# Fitting a nanobody to a Dietzia DUF1330 protein

The site on this DUF1330 domain-containing protein from Dietzia mixes nonpolar side chains, on helices and strands, with charged helical residues. A binder has to cover the nonpolar surface while giving any charge it buries a partner in place of water. Every structure and outcome here is computed, with no affinity measurement behind it.

Target: MTVRLCVLLWPYPGREGALLRYENRVLPLIAEHGGTVCSRDQVLRESDADPSEVQRIDFPDARALDAFMSDPRRIRLEHEREASIARTDVLRLA

Starting nanobody: QVQLQESGGGLVQAGGSLRLSCTTSGRTLSNSAMSWFRQAPGEEREFVGAISPNGKYKDYADSVKGRFTISRDNAKNTFYLQMNSLKTEDTAVYYCAAFIPNRRVFGSSYKYWGQGTQVTVSS

The two are predicted to dock like this:
Amino acid sequence: MTVRLCVLLWPYPGREGALLRYENRVLPLIAEHGGTVCSRDQVLRESDADPSEVQRIDFPDARALDAFMSDPRRIRLEHEREASIARTDVLRLA
Amino acid sequence: QVQLQESGGGLVQAGGSLRLSCTTSGRTLSNSAMSWFRQAPGEEREFVGAISPNGKYKDYADSVKGRFTISRDNAKNTFYLQMNSLKTEDTAVYYCAAFIPNRRVFGSSYKYWGQGTQVTVSS
């Protein structure tokens, strides 16, 4: 069953650049697991309530998603993620 | 519950080798990535290496790349760290940890940690 995701990302204040650098390093790994980054959009934020980035990502199945999340190359960068991204929401789309 | 137990630490001369084991008890962690961390006195805990659930992917900190190898035997619920060409800078307490993914946030936290095993490298 294909997994279709909408990912919303909020940086910590002042960490917008760090969020972008982290995402630039991890998103390429998605293709190695058969996934596709369908779009990656920067948000024209009106307040801290808005995310700074929205991503559309597809995976061929839930196992591919779990494999990406468990990829040691992503895990190695976990501290960078924790220092830059205050909130992430992942919506599963129909 | 899951418990992680490291073993194989000890005193070794620089240039030597040591193999650490991490055995799980209780629930199997075959679907979890496993990581090794280390912490020297007065320093922050440092990532050493990680291995994917099926062993296909591995990655290491630059400071140990080429000298350390992580592996796993899921049939035995055991994870390994082979440490070669040891340096005095490798002296630390070594911890294994299980990675638990959270699909809702694309994040993880290590939920299970071992108690650690001491590795001391003398010159």
């Amino acid at each position: 069953m294909t997994v279709r995701l909408c990912v919303l990302l909020w940086p910590y204040p002042g960490r917008e650049g760090a969020l972008l650098r982290y995402e630039n390093r991890v998103l390429p790994l998605i293709a190695e697991h058969g996934g596709t980054v369908c779009s990656r959009d920067q948000v024209l934020r009106e307040s801290d309530a808005d995310p700074s980035e929205v991503q559309r990502i597809d995976f061929p199945d839930a196992r591919a998603l779990d494999a990406f999340m468990s990829d040691p190359r992503r895990i190695r960068l976990e501290h960078e993620r924790e220092a830059s991204i205050a909130r992430t929401d992942v919506l599963r789309l129909a | 519950q899951v418990q992680l137990q490291e073993s194989g630490g000890g005193l070794v001369q620089a240039g030597g080798s040591l193999r650490l084991s991490c055995t799980t008890s209780g629930r199997t962690l075959s679907n979890s990535a496993m990581s090794w961390f280390r912490q020297a006195p007065g320093e922050e805990r440092e990532f050493v290496g990680a291995i994917s659930p099926n062993g296909k992917y591995k990655d290491y900190a630059d400071s140990v790349k080429g000298r350390f190898t992580i592996s796993r035997d899921n049939a035995k619920n055991t994870f390994y760290l082979q440490m070669n060409s040891l340096k005095t800078e490798d002296t630390a307490v070594y911890y294994c940890a299980a990675f638990i993914p959270n699909r809702r946030v694309f994040g993880s936290s290590y939920k299970y940690w071992g108690q650690g095993t001491q590795v001391t490298v003398s010159s």

Numbering is sequential along each chain, and residues are the binder's unless marked as the target's. Each candidate is compared with the working design, the best so far.

## 1. D59V

Asp59 in CDR2 rests against target Pro72 and Arg73 and forms a salt bridge with target Arg76. With valine, predicted affinity falls. Val59 touches all three but cannot pair with a charge, which probably explains the loss.

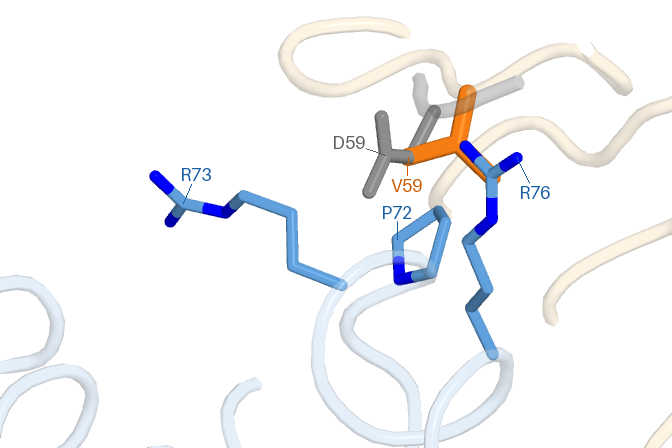
D59V beside target Pro72, Arg73 and Arg76, with the old side chain gray, the new orange and target residues blue. In every panel, a dashed line is a polar contact in that particular model; a bond that most other predictions lack is treated as absent in the text.

## 2. F106Q

Phe106 in CDR3 sits in a pocket of target Leu5, Val7, Ile57, Leu65, Met69 and Val90, its backbone hydrogen-bonded to target Arg81. Glutamine is predicted to be severely deleterious. No reliable pose emerges; a polar amide presumably suits this hydrophobic pocket poorly.

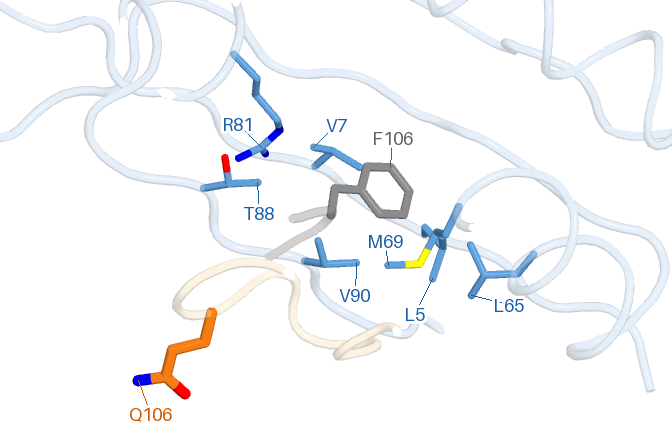
F106Q overlaid on the earlier pose, near target Leu5, Leu65 and Val90.

## 3. F106W

The same pocket-filling phenylalanine becomes tryptophan. The change is predicted to be harmful. Trp106 additionally reaches target Phe59, Phe68 and Thr88, but Ser108 loses its backbone hydrogen bond to target Glu78. The larger ring may displace the loop, so wider contact need not mean better fit.

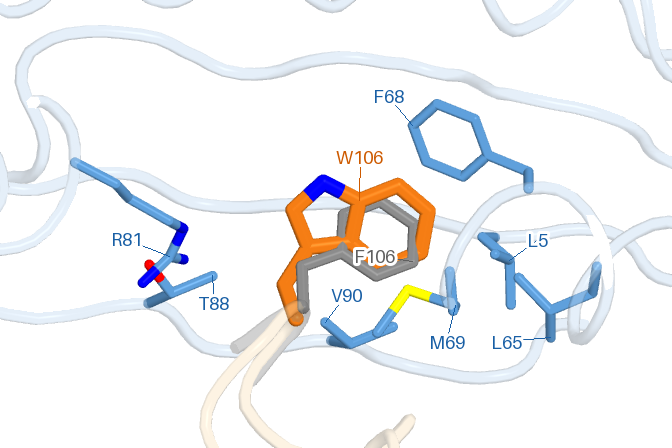
F106W among target Leu65, Phe68, Met69 and Thr88.

## 4. D59W and G107W

Asp59 pairs with target Arg76, while Gly107 grazes target Met69, Arg74, Glu78 and Arg81. Predicted affinity falls sharply, and the binder cannot be placed with confidence. A lost charge pair, crowding at 107 or both could be responsible.

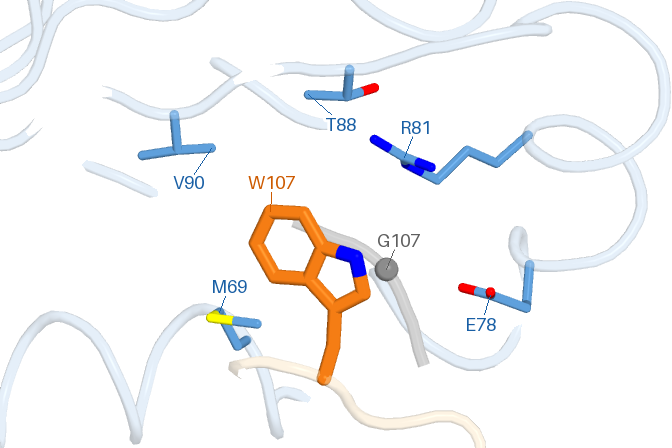
G107W overlaid on the earlier pose, near target Met69, Glu78 and Arg81.

## 5. S35N and F99R

Ser35 in CDR1 brushes target Ile75, and Phe99 in CDR3 lies against it. Together the changes are predicted to be very harmful, leaving no dependable pose. Placing a charge beside isoleucine is a plausible cause, though neither change is tested alone.

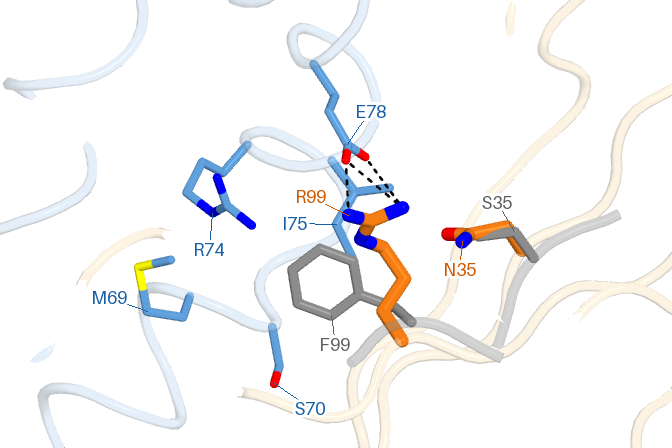
F99R and S35N near target Met69, Ile75 and Glu78.

## 6. F106Y and G107P

Phe106 fills the pocket, and neighboring Gly107 skims the target. Predicted affinity falls. Tyr106 retains only target Leu65 and Val90, while Pro107 meets target Met69. Lys111 gains a salt bridge to target Glu78, but Val105 and Ser108 lose their backbone hydrogen bonds. The added hydroxyl or the rigid proline may unseat the loop.

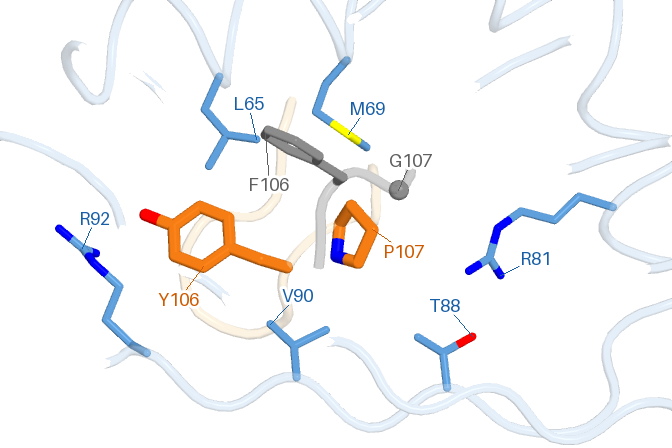
F106Y and G107P near target Leu65, Met69 and Val90, with the old binder overlaid on the new pose.

## 7. A50G and P53R

In CDR2, Ala50 touches target Pro72, and Pro53 touches target Ser70. The pair is predicted to be neutral and is not kept. Arg53 adds a salt bridge to target Asp66, while Gly50 nearly loses target Pro72 and Val105 loses its hydrogen bond. Gains and losses may cancel.

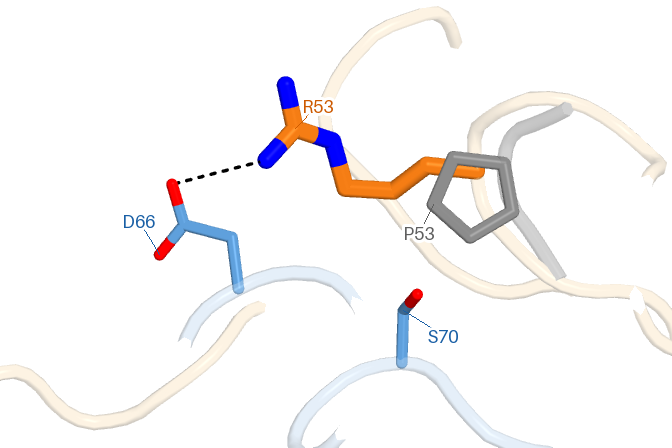
P53R beside target Asp66 and Ser70.

## 8. N102D and R104F

In CDR3, Asn102 lightly touches target Met69, and Arg104 brushes target Thr88, Asp89 and Val90. This combination is predicted to be deleterious. Both replacements remain marginal to the interface, so the contacts do not explain the result.

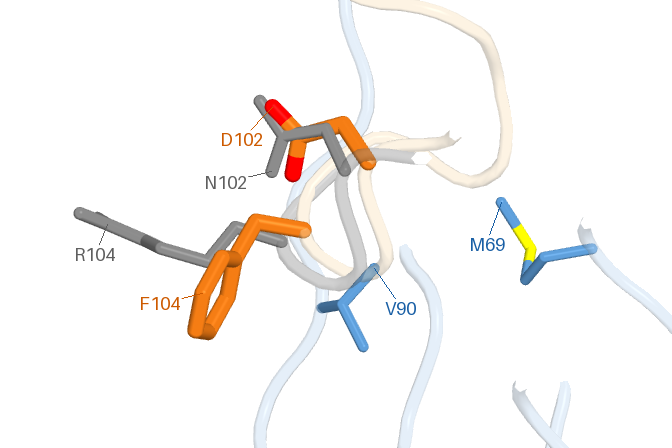
R104F and N102D near target Met69 and Val90.

## 9. D59F and F106Y

Asp59 bridges to target Arg76, and Phe106 occupies the pocket. With both replaced, predicted affinity falls steeply. No trustworthy pose results, perhaps because two separate anchors are disturbed at once.

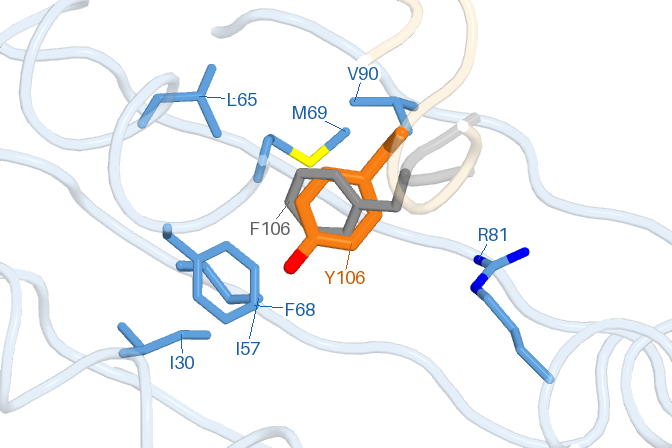
F106Y with target Ile57, Leu65, Phe68 and Met69.

## 10. S109Y

Ser109 in CDR3 has no consistent contact with the target. Predicted affinity rises with tyrosine, and S109Y enters the working design.

Tyr109 lies against target Met69, Ile75 and Glu78, hydrogen-bonding to the target's Met69 backbone and Arg74. The Gly107 backbone gains hydrogen bonds to target Arg74 and Arg81, as those from Val105 and Ser108 disappear. Tyrosine likely suits this mixed surface because its ring covers nonpolar atoms while its hydroxyl reaches polar partners.

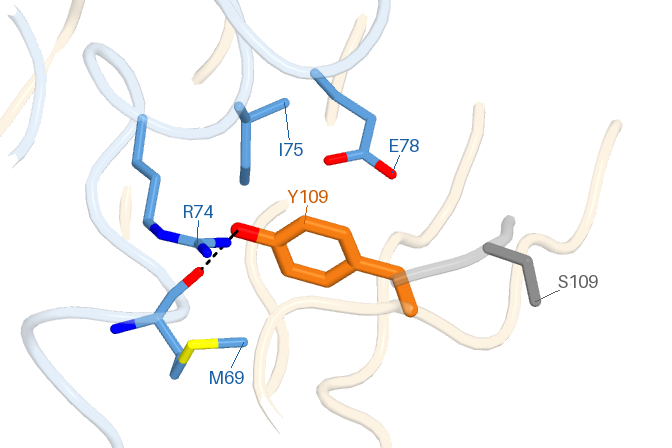
S109Y among target Met69, Arg74, Ile75 and Glu78.

## 11. A33W and F106W

Ala33 in CDR1 touches target Ser70, and Phe106 now contacts target Leu5, Leu65 and Val90. The two tryptophans are predicted to be strongly deleterious, with no credible pose. Excess bulk is a likely cause, though the share due to Trp33 is unknown.

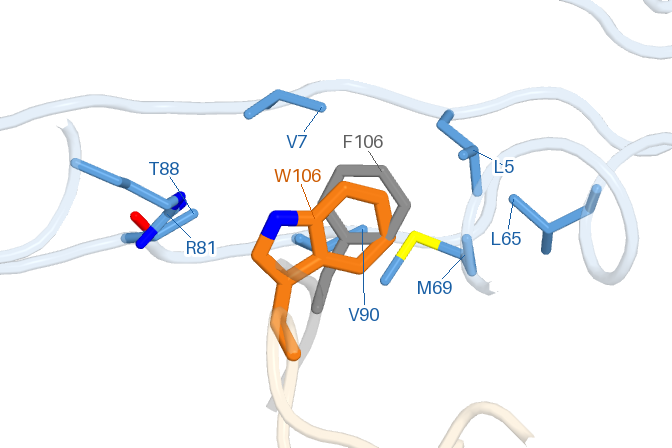
F106W near target Leu5, Val7, Leu65 and Val90.

## 12. Y57Q and Y109H

Tyr57 in CDR2 leans on target His33 and Pro72, while Tyr109 engages target Met69, Arg74, Ile75 and Glu78. Predicted affinity falls. Gln57 keeps only target Pro72. His109 retains the bond to the target backbone but hydrogen-bonds to target Glu78 instead of Arg74. Reduced aromatic coverage at either position may be the cost.

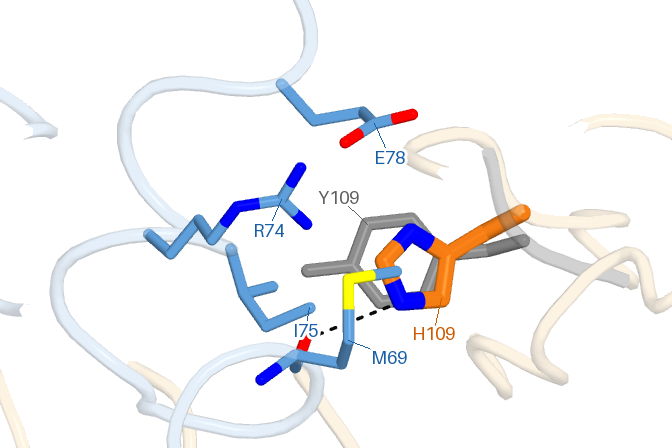
Y109H among target Met69, Arg74, Ile75 and Glu78.

## 13. A33I and K58T

Ala33 meets target Ser70, and Lys58 in CDR2 scarcely reaches target Pro72. The pair is predicted to be beneficial, and both changes are carried forward.

Ile33 spans target Ser70, Pro72 and Ile75, and Phe37 and Ala50 also gain contact with that isoleucine, although Asp62 loses its salt bridge to target Arg76. Thr58 stays peripheral. Fuller nonpolar packing is a reasonable explanation, but neither change can be credited separately.

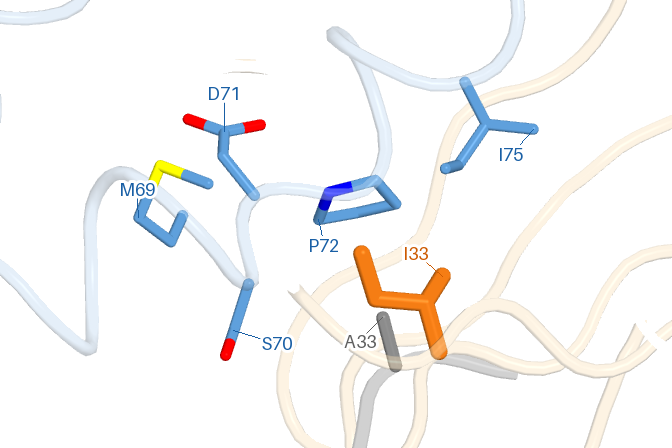
A33I beside target Ser70, Pro72 and Ile75.

## 14. R103K and Y109H

Arg103 in CDR3 currently has no stable partner, while Tyr109 hydrogen-bonds to target Met69 and Arg74 and covers target Ile75 and Glu78. These changes are predicted to be harmful. Lys103 also finds no partner, His109 loses target Arg74 and Ile75, and Lys111 loses its salt bridge to target Glu78. As in candidate 12, histidine may be too short, though it is never tested alone.

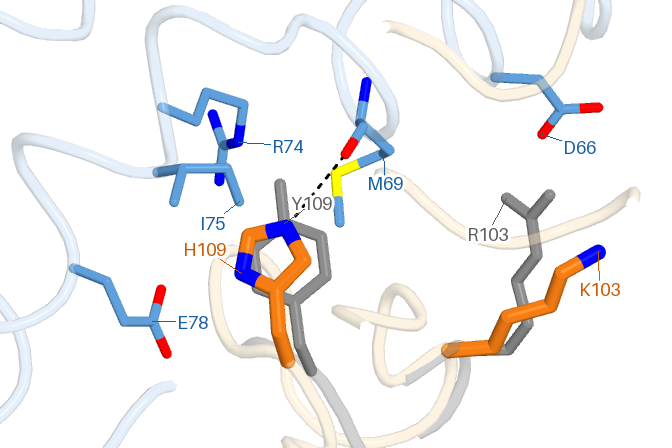
Y109H and R103K near target Asp66, Met69, Arg74 and Glu78.

## 15. F99V and P101M

Phe99 covers target Ile75, and Pro101 rests on target Met69. A large fall in predicted affinity follows, and the pose is uncertain. Losing the aromatic surface, the proline's restraint on CDR3 or both might account for it.

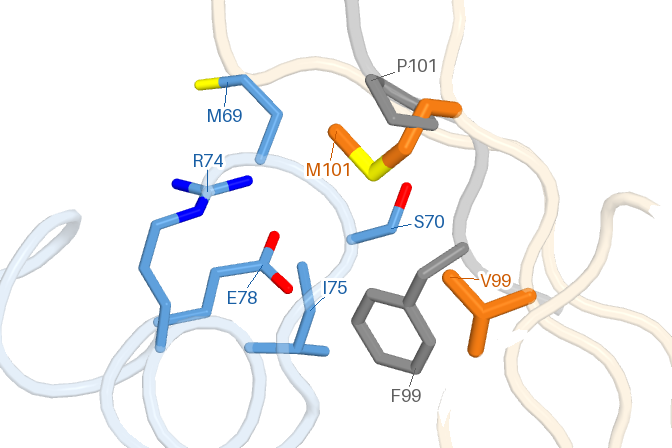
P101M and F99V near target Met69, Ser70 and Ile75.

## 16. S108E

Ser108 now makes only glancing contact with target Met69 and Arg81. Glutamate is predicted to be helpful and joins the working design. Glu108 forms a salt bridge with target Arg81, which apparently outweighs the loss of the Phe106 backbone hydrogen bond to that arginine.

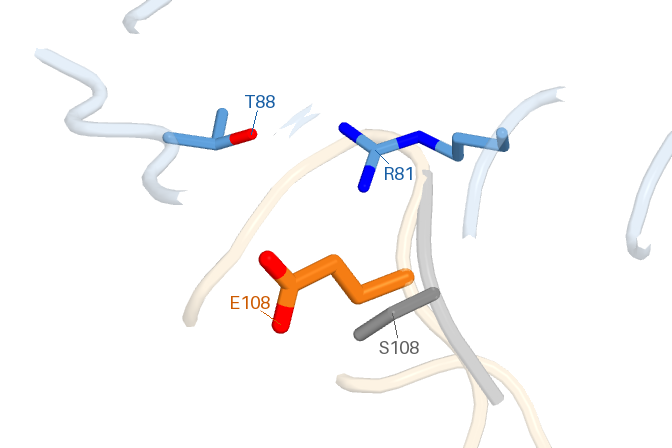
S108E beside target Arg81 and Thr88.

## The resulting design

The best design carries A33I, K58T, S108E and S109Y. Its predicted affinity is far above that of the start, and its interface is modelled with confidence.

Final sequence: QVQLQESGGGLVQAGGSLRLSCTTSGRTLSNSIMSWFRQAPGEEREFVGAISPNGKYTDYADSVKGRFTISRDNAKNTFYLQMNSLKTEDTAVYYCAAFIPNRRVFGEYYKYWGQGTQVTVSS

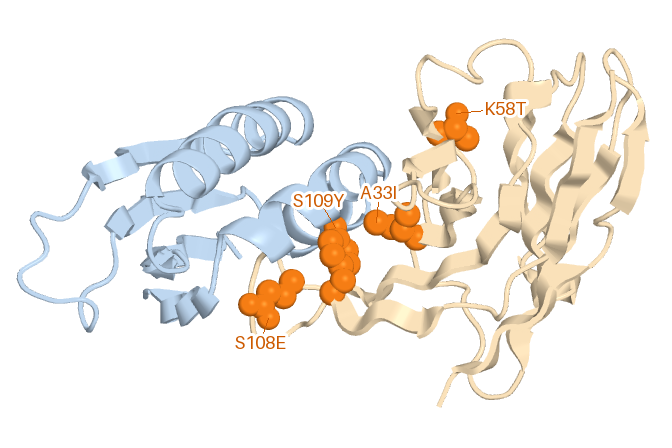
The final complex, with the target pale blue, the binder pale orange and changed side chains as orange spheres.

## What this target wants

The predictions favor phenylalanine at 106, in the pocket between the target's strands and its helical Leu65 and Met69. Nearby they favor tyrosine at 109 for combined packing and hydrogen bonding, and probably glycine at 107, whose backbone bonds to target Arg74 and Arg81.

Around target Pro72 and Ile75, the favored design presents a nonpolar surface built from Ile33, Phe37, Phe47, Ala50 and Phe99. Acidic side chains are preferred at 59 and 108, opposite target Arg76 and Arg81. In the final model, Arg103 also pairs with target Asp66, and Lys111 with target Glu78 and Glu82.

The predictions argue against a polar or larger residue at 106 and against removing the charge at 59. On the weaker evidence of paired changes, they also discourage tryptophan or proline at 107, histidine at 109 and replacing Phe99.